# Tuning an antibody Fv against a thioredoxin family protein

Our target is a thioredoxin family protein from the Bacteroidota/Chlorobiota group.

Target sequence: MKNVAILGSGCSKCKVLEQRLQDLKAAHALDISVVKVTDLEQIISHGVMMTPGLVIDGQLKSVGTVPKDSQLLEWLKE

Starting Fv, with heavy chain (HC) and light chain (LC) each numbered sequentially: VH: EVQLVQSGAEVKKPGASVKVSCKASGYTFRNDYISWVRQAPGQRLEWMGYIHLNIDLKKYNEKFTGRVTITRDTSASTAYMELSSLRSEDTAVYYCARTGYDESTGRYIPFAYWGQGTLVTVSS VL: DIQMTQSPSSLSASVGDRVTITCRASQDISSLLNWYQQKPGKAPKLLLYYADNLLSGVPSRFSGSGSGTDYTLTISSLQPEDFATYFCQQNNSGPVTFGGGTKVEIK

Predicted starting complex, target first:
């Protein structure tokens, strides 16, 4: 199971990214856990330049964008 | 002590390219970014993009789509911004800005340190 | 893109005055907002990050407050070295955007 964290507090891209990950989880039966990190101190300590931050198994994968479905699937199926 | 030293002023003709360097001194830390920001005369600051100094992660402002390239040389602790197809509207001071890290709190501080600025003048 | 609107665009004040500058975002930025000082011919200088965190070495007369869409920079007792342009910046959602600035002039 991969642990997926979305760093951000309610930004529009944050919501889109969360929904896209949940949709991909369902459509591809992915064994992933998706959590939102909304606490400002935790966001600050992760060191993202802007939100959303995408972290998969503790590794920062993207900052400030909603990656394409193909890129998300590639990371999630590694 | 963090210092950012940029390359010198440039005078360019329309249609040319310019490449500005930003050498970062001091210790590199885990989530260390360089951003490029410009300020045309009398105008607000305009973010151009960032590059992460330790992993393959960068993003450009779509306003500059196809014209801006941000790169880094990790062995020299230097970031570069190249702007192509220059127009008179690109006349501005170009700044690099770097993330700070406060070890006592574990906080990352975006845009904590700024270079001295590089004037790029585009004129025929 | 998130629009950042500052008010006033300029103000005049005397040494010792309390100065308040406001910044409004076009949408909720969840306190992901920085404040800068810029003097003529100089690079911007970060004063506060994430709405109300004072950068080390910045005088305690500078403070920030606000949440959601509305943020405030306060200078509790204006000093001669504080004449400058002040502006906000958000990084809640890309692209990063900056306010238009508030020029503080000393009477």
């Amino acid at each position: 199971m991969k642990n997926v964290a979305i760093l951000g507090s309610g930004c529009s891209k944050c919501k889109v990214l969360e929904q896209r990950l949940q949709d991909l989880k369902a459509a591809h039966a992915l064994d992933i856990s998706v959590v939102k990190v909304t606490d400002l101190e935790q966001i600050i300590s992760h060191g993202v330049m802007m939100t959303p931050g995408l972290v998969i198994d503790g590794q920062l994968k993207s900052v400030g964008t909603v990656p394409k479905d193909s890129q998300l699937l590639e990371w999630l199926k590694e | 002590e963090v210092q950012l030293v940029q390359s010198g002023a440039e005078v360019k003709k329309p249609g040319a390219s310019v490449k500005v360097s930003c050498k970062a001194s001091g210790y590199t830390f885990r989530n260390d970014y360089i951003s490029w920001v410009r300020q045309a005369p009398g105008q607000r600051l305009e973010w151009m993009g960032y590059i992460h100094l330790n992993i393959d992660l960068k993003k450009y402002n779509e306003k500059f789509t196809g014209r801006v390239t941000i790169t880094r040389d990790t062995s020299a602790s230097t970031a570069y911004m190249e702007l192509s197809s220059l127009r008179s509207e690109d006349t501005a001071v170009y700044y690099c800005a770097r993330t700070g890290y406060d070890e006592s709190t574990g906080r990352y501080i975006p845009f904590a340190y700024w270079g001295q600025g590089t004037l790029v003048t585009v004129s025929s | 893109d998130i629009q950042m609107t500052q008010s006033p665009s300029s103000l005049s004040a005397s040494v010792g005055d309390r100065v308040t500058i406001t910044c409004r975002a076009s949408q909720d930025i969840s306190s992901l907002l920085n404040w800068y000082q810029q003097k003529p011919g100089k690079a911007p200088k970060l004063l506060l990050y994430y709405a109300d965190n004072l950068l080390s070495g910045v005088p305690s007369r500078f403070s920030g407050s606000g949440s959601g869409t509305d943020y405030t920079l306060t200078i509790s007792s204006l000093q001669p070295e504080d004449f400058a342009t002040y502006f906000c910046q958000q990084n809640n959602s890309g692209p990063v955007t900056f306010g238009g600035g508030t020029k503080v002039e000393i009477k």

Every complex here is a computed model, and every binding outcome is a prediction rather than a measurement.

## 1. HC S35->D

We begin with HC S35->D in CDR-H1, where the serine just grazes target M49. Predicted binding is far weaker than for the starting design, our first reference. The model cannot place this mutant reliably. In this sequence background, a carboxylate may be costly to bury near methionine, though so faint a contact explains little.

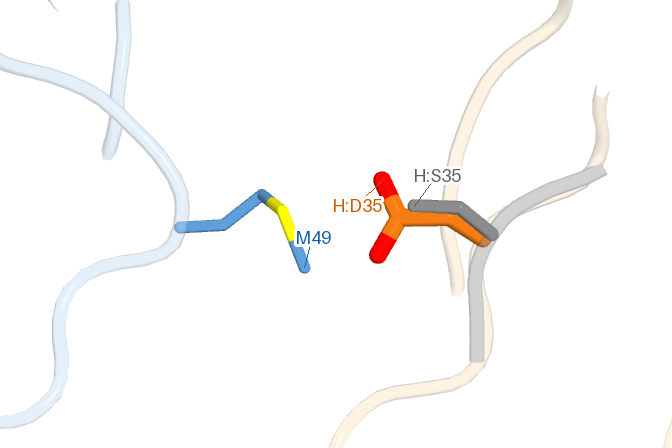
HC S35->D overlaid on the reference pose near target M49, with the old side chain gray, the new one orange and target residues blue. In every panel, a dashed line is a polar contact in that particular model; the description keeps to bonds found in a majority of the models.

## 2. HC Y33->E

Next door, HC Y33->E replaces a tyrosine that hydrogen-bonds to the backbone of target G47 and lies against V48 and M49. Computed binding drops sharply, and no dependable complex emerges. Glutamate presumably offers neither the ring that covers these nonpolar residues nor the hydroxyl that reaches the backbone.

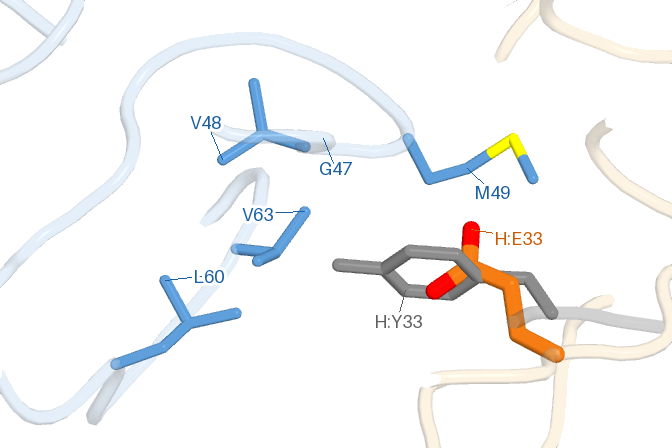
HC Y33->E overlaid on the reference pose, with target G47, V48, M49, L60 and V63.

## 3. LC G94->K

Now we cross to CDR-L3 for LC G94->K. The glycine's backbone forms a hydrogen bond with target K13. The mutation is predicted to be very damaging, leaving the binding mode uncertain. A second lysine could repel K13, or the loop may need the small size and flexibility of glycine.

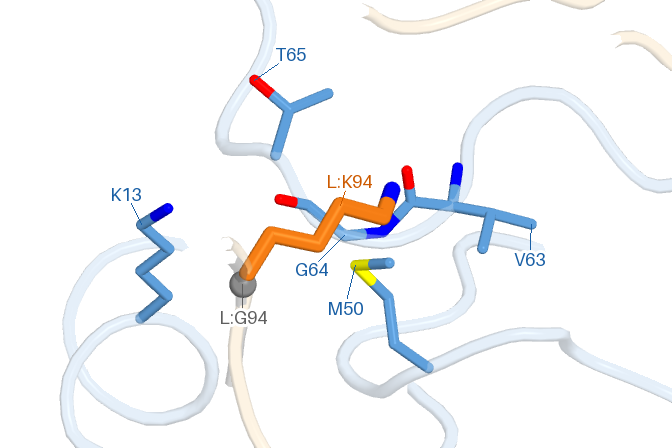
LC G94->K overlaid on the reference pose, with target K13, M50, V63, G64 and T65.

## 4. HC S35->T + HC L57->I + LC Y50->W

These mutations all stay within their chemical families. HC S35 brushes target M49, HC L57 rests on target L60, S62 and V63, and LC Y50 covers target I44. By the model, the mutant is much less likely to bind.

HC T35 still brushes M49, and LC W50 still covers I44. HC I57, however, trades target S62 for K61, and HC I55 loses target L60. Isoleucine's earlier branch may unsettle the packing of CDR-H2, but we cannot separate it from the other changes.

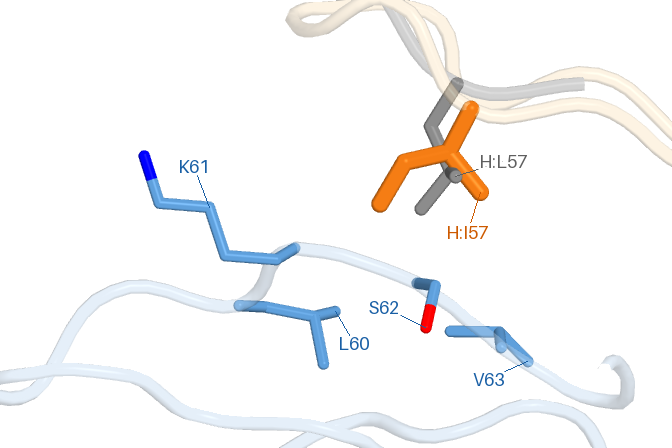
HC L57->I beside target L60, K61, S62 and V63.

## 5. HC R30->T + HC Y108->L + HC P110->L

Of the residues changed here, HC Y108 in CDR-H3 is the most engaged: it makes a backbone-to-backbone hydrogen bond with target I44 and lies along S45, H46 and G47. HC R30 only skims target G58, and HC P110 skims target M49.

The predicted effect is strongly negative, with no trustworthy pose to inspect. Losing both an aromatic ring and a rigid proline may reshape CDR-H3, although no single mutation can be blamed.

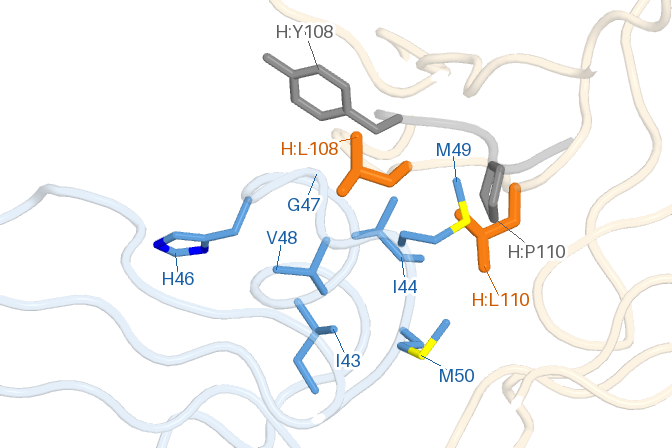
HC Y108->L + HC P110->L overlaid on the reference pose, with target I43, I44 and H46 through M50.

## 6. HC Y50->R + HC Y108->H + HC F111->Q

Here aromatic residues give way to more polar ones. HC Y50 contacts target M49, M50 and V63 and hydrogen-bonds to the V63 backbone. HC Y108 follows target I44 through G47, while HC F111 leans on M49.

Predicted binding is much weaker, and the model settles on no clear arrangement. Together, the mutations probably strip the target methionines of their hydrophobic surroundings.

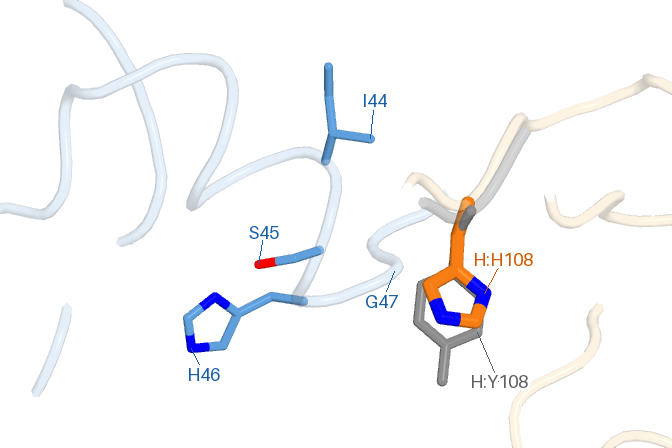
HC Y108->H overlaid on the reference pose, with target I44, S45, H46 and G47.

## 7. HC N31->L

Back in CDR-H1, HC N31->L replaces an asparagine that hydrogen-bonds to the backbone of target H46 and sits against G47. Computed binding goes down steeply, and the docking becomes unreliable. Leucine is similar in size but has no amide, so it likely leaves that backbone group without a partner.

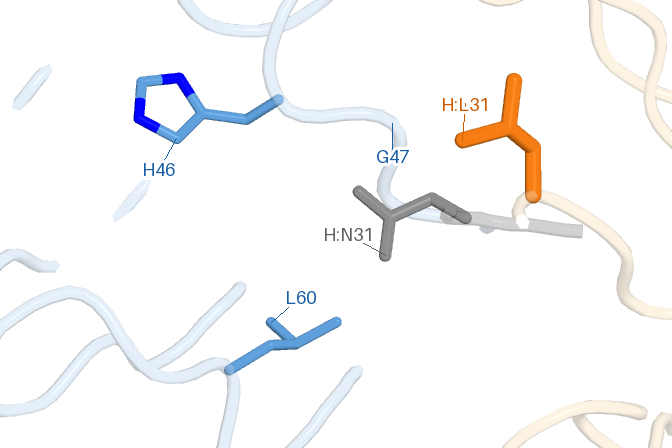
HC N31->L overlaid on the reference pose, with target H46, G47 and L60.

## 8. HC Y33->K

What about a positive charge in place of the tyrosine that meets target G47, V48 and M49? HC Y33->K is predicted to be severely damaging, and yields no convincing complex. Since both charges fare badly, the likely problem is the missing ring and hydroxyl, whatever the sign of the replacement.

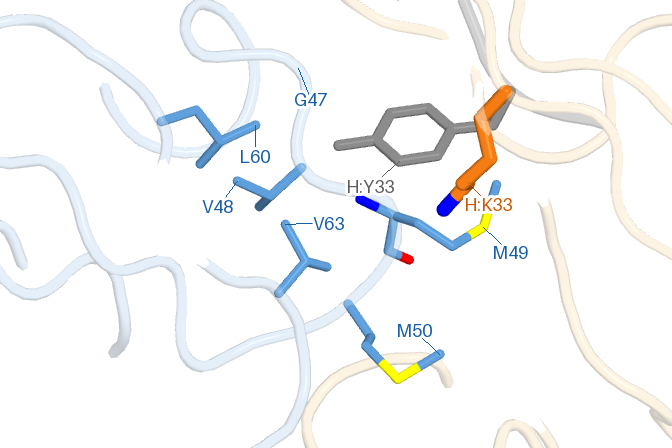
HC Y33->K overlaid on the reference pose, with target G47 through M50, L60 and V63.

## 9. LC N92->D

LC N92->D turns an amide into an acid in CDR-L3, where the asparagine bonds to target T51 through its own backbone. The mutation is predicted to be tolerated, with binding about unchanged, and we keep the starting reference.

LC D92 adds backbone and side-chain hydrogen bonds to T51, and HC K59 gains one to the backbone of target G64. Meanwhile, LC N91 loses its contact with target M50 and its backbone bond with T51. The gains and losses plausibly cancel.

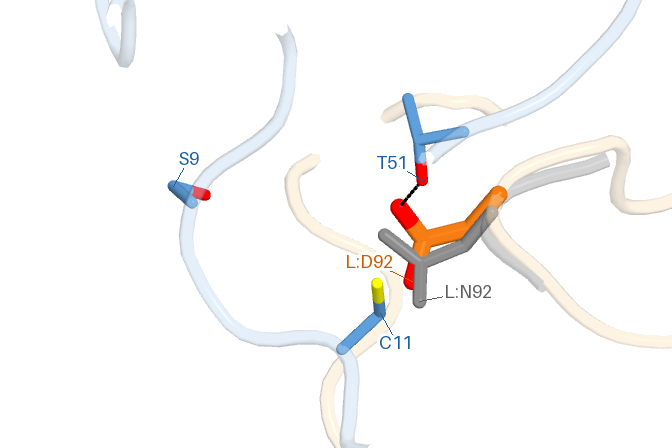
LC N92->D beside target S9, C11 and T51.

## 10. HC L57->K

HC L57->K changes the CDR-H2 leucine that lies across a target strand at L60, S62 and V63. The model finds this mutant far less likely to bind and cannot position it with confidence. This largely nonpolar patch seems to suit leucine's shape, and burying a charge there would be expensive.

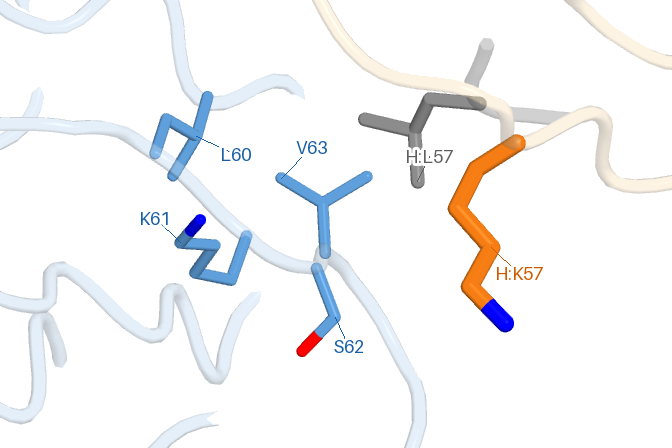
HC L57->K overlaid on the reference pose, with target L60, K61, S62 and V63.

## 11. HC H52->W + HC P110->V + LC S30->Q

In this set, HC H52 makes only glancing contact with target L60, as HC P110 does with target M49. LC S30 hydrogen-bonds to the backbone of target S9. The predicted effect is heavily negative. Without a reliable pose, we can only suggest crowding by the larger side chains, or a looser CDR-H3 once its proline is gone.

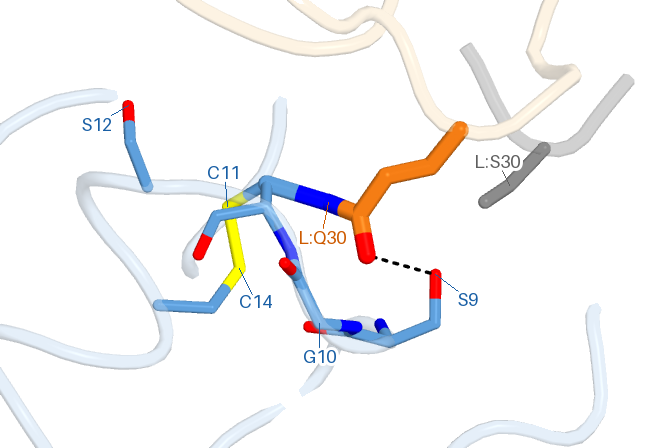
LC S30->Q beside target S9, G10, C11, S12 and C14.

## 12. HC Y108->F

HC Y108->F removes just the hydroxyl from the tyrosine running along target I44 through G47. Predicted binding is far weaker, and the complex is no longer well defined. The contacts do not explain this, since phenylalanine could in principle keep both the ring packing and the backbone bond.

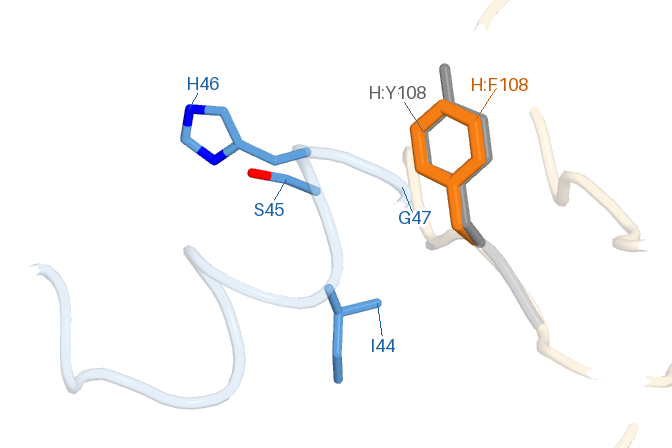
HC Y108->F beside target I44, S45, H46 and G47.

## 13. HC Y50->L + HC L57->P + LC N91->D

This mutant alters both chains. HC Y50 engages target M49, M50 and V63, and HC L57 covers target L60, S62 and V63. LC N91 touches M50 and hydrogen-bonds to the target backbone at M49 and T51.

Computed binding falls a long way, and no credible pose remains. A lost ring, a proline's backbone constraint and an acid facing the target backbone could each contribute.

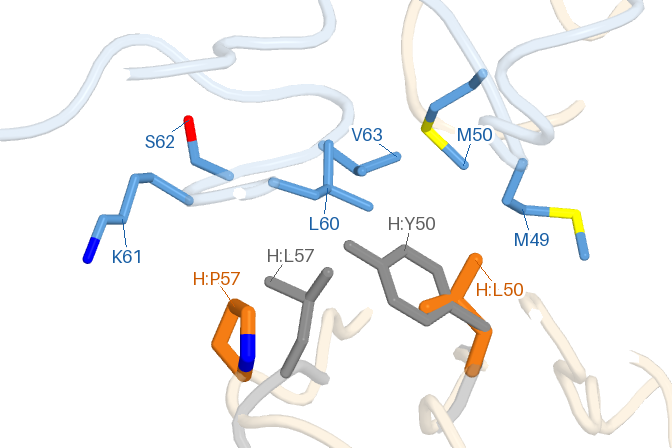
HC Y50->L + HC L57->P overlaid on the reference pose, with target M49, M50 and L60 through V63.

## 14. LC N53->R

LC N53->R changes a CDR-L2 residue that has no consistent contact with the target. Predicted binding is stronger, and this mutant becomes the reference.

The arginine forms a salt bridge with target E41 and lies against I44. Its length and charge apparently let it use a helix that asparagine cannot reach. That seems to outweigh losses elsewhere: LC L32 eases off target L40, and LC N91 gives up its contact with target M50 and its backbone bond with T51.

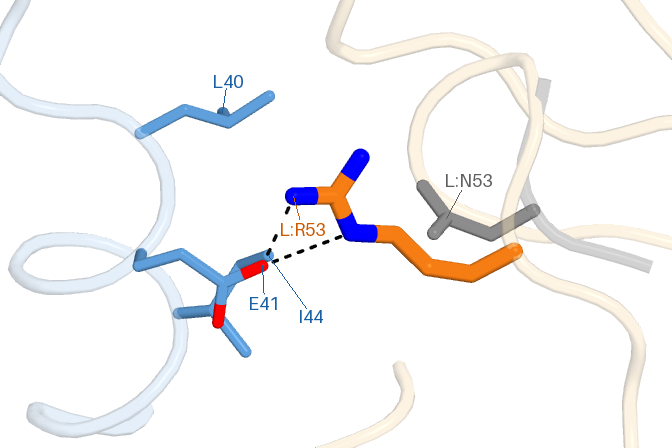
LC N53->R beside target L40, E41 and I44.

## 15. HC S35->D + HC K59->T + LC L32->F

In our new reference, HC S35 grazes target M49, and LC L32 only brushes target L40 and T51. HC K59 contacts target M50 and G64, with its positive charge close to that of target K13. The combination is predicted to be advantageous, so we carry all three mutations forward.

HC T59 now meets target T65, and the like-charge pairing is gone. LC F32 settles against target L40, I43 and T51, while HC D35 still hardly reaches M49. Less repulsion and fuller packing are plausible causes, though neither is isolated. Notice that HC S35->D alone is very damaging in mutant 1. Its effect may depend on its surroundings, or the other mutations may simply pay for it.

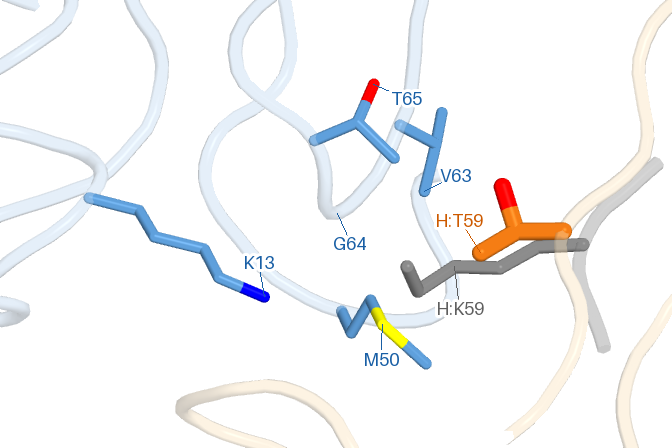
HC K59->T beside target K13, M50, V63, G64 and T65.

## 16. LC N92->Y

LC N92->Y returns us to the CDR-L3 asparagine, whose backbone now hydrogen-bonds to both the backbone and side chain of target T51. Computed binding goes up, and the mutant takes over as the reference.

Tyrosine keeps those bonds, rests against target C11 and hydrogen-bonds to the C11 backbone. The benefit probably comes from reach, as the shorter asparagine and aspartate engage only T51.

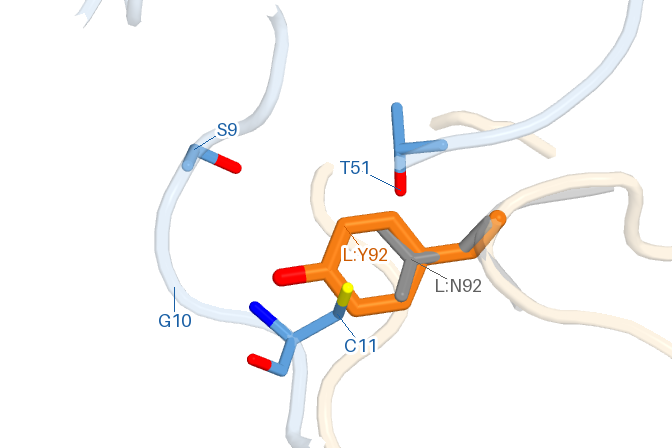
LC N92->Y beside target S9, G10, C11 and T51.

## 17. HC R107->D + LC D52->S + LC N91->Q

Here HC R107 starts out salt-bridged to target E41 and in contact with I44. LC D52 has no lasting target contact, and LC N91 hydrogen-bonds to the backbone of target M49. Predicted binding is weaker, so the reference stands.

HC D107 still touches I44 but now faces E41 with a like charge, and HC Y108 loses its backbone bond with I44. LC Q91 keeps the M49 bond, and LC S52 stays clear of the target. Charge reversal is the natural suspect, although it is not tested alone.

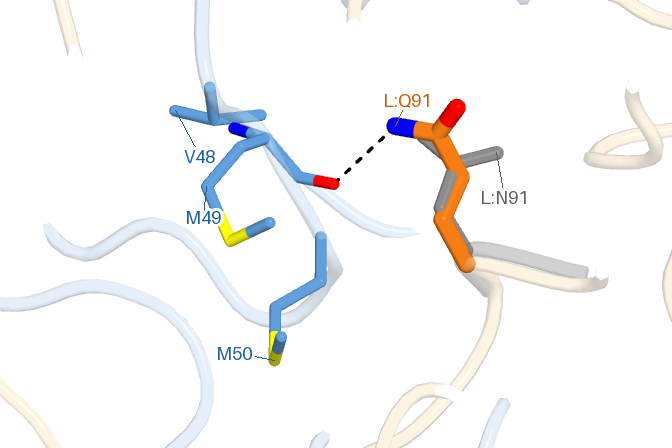
LC N91->Q beside target V48, M49 and M50.

## What this target wants from a binder

Our best design is mutant 16, carrying HC S35->D + HC K59->T + LC L32->F + LC N53->R + LC N92->Y. Its predicted binding is far stronger than the starting design's, and its interface is modeled with confidence.

Final sequence: VH: EVQLVQSGAEVKKPGASVKVSCKASGYTFRNDYIDWVRQAPGQRLEWMGYIHLNIDLKTYNEKFTGRVTITRDTSASTAYMELSSLRSEDTAVYYCARTGYDESTGRYIPFAYWGQGTLVTVSS VL: DIQMTQSPSSLSASVGDRVTITCRASQDISSFLNWYQQKPGKAPKLLLYYADRLLSGVPSRFSGSGSGTDYTLTISSLQPEDFATYFCQQNYSGPVTFGGGTKVEIK

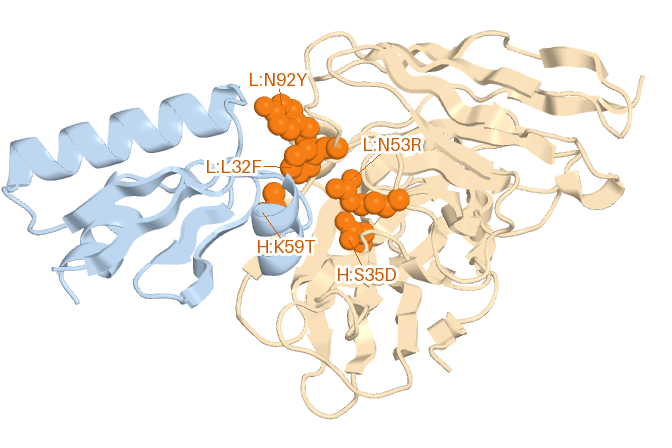
The final complex, with the target pale blue, the binder pale orange and side chains that differ from the start as orange spheres.

The predictions favor aromatic cover for target M49 and M50, supplied by HC Y33, HC W47, HC Y50 and HC F111, with aliphatic HC I55 and HC L57 on the neighboring strand. They also favor keeping the residues that hydrogen-bond to the target backbone, notably HC N31, HC Y33 and HC Y108.

Around that core, the model prefers arginines at HC 107 and LC 53 facing target E41, and a tyrosine at LC 92 reaching target C11. A small neutral residue at HC 59 and a phenylalanine at LC 32 are favored as part of a combination.

The predictions argue against charges at HC 33 or HC 57, lysine in place of LC G94, and like charges near target K13 or E41. Even modest swaps deserve caution: leucine at HC 31 and phenylalanine at HC 108 each sharply lower computed binding.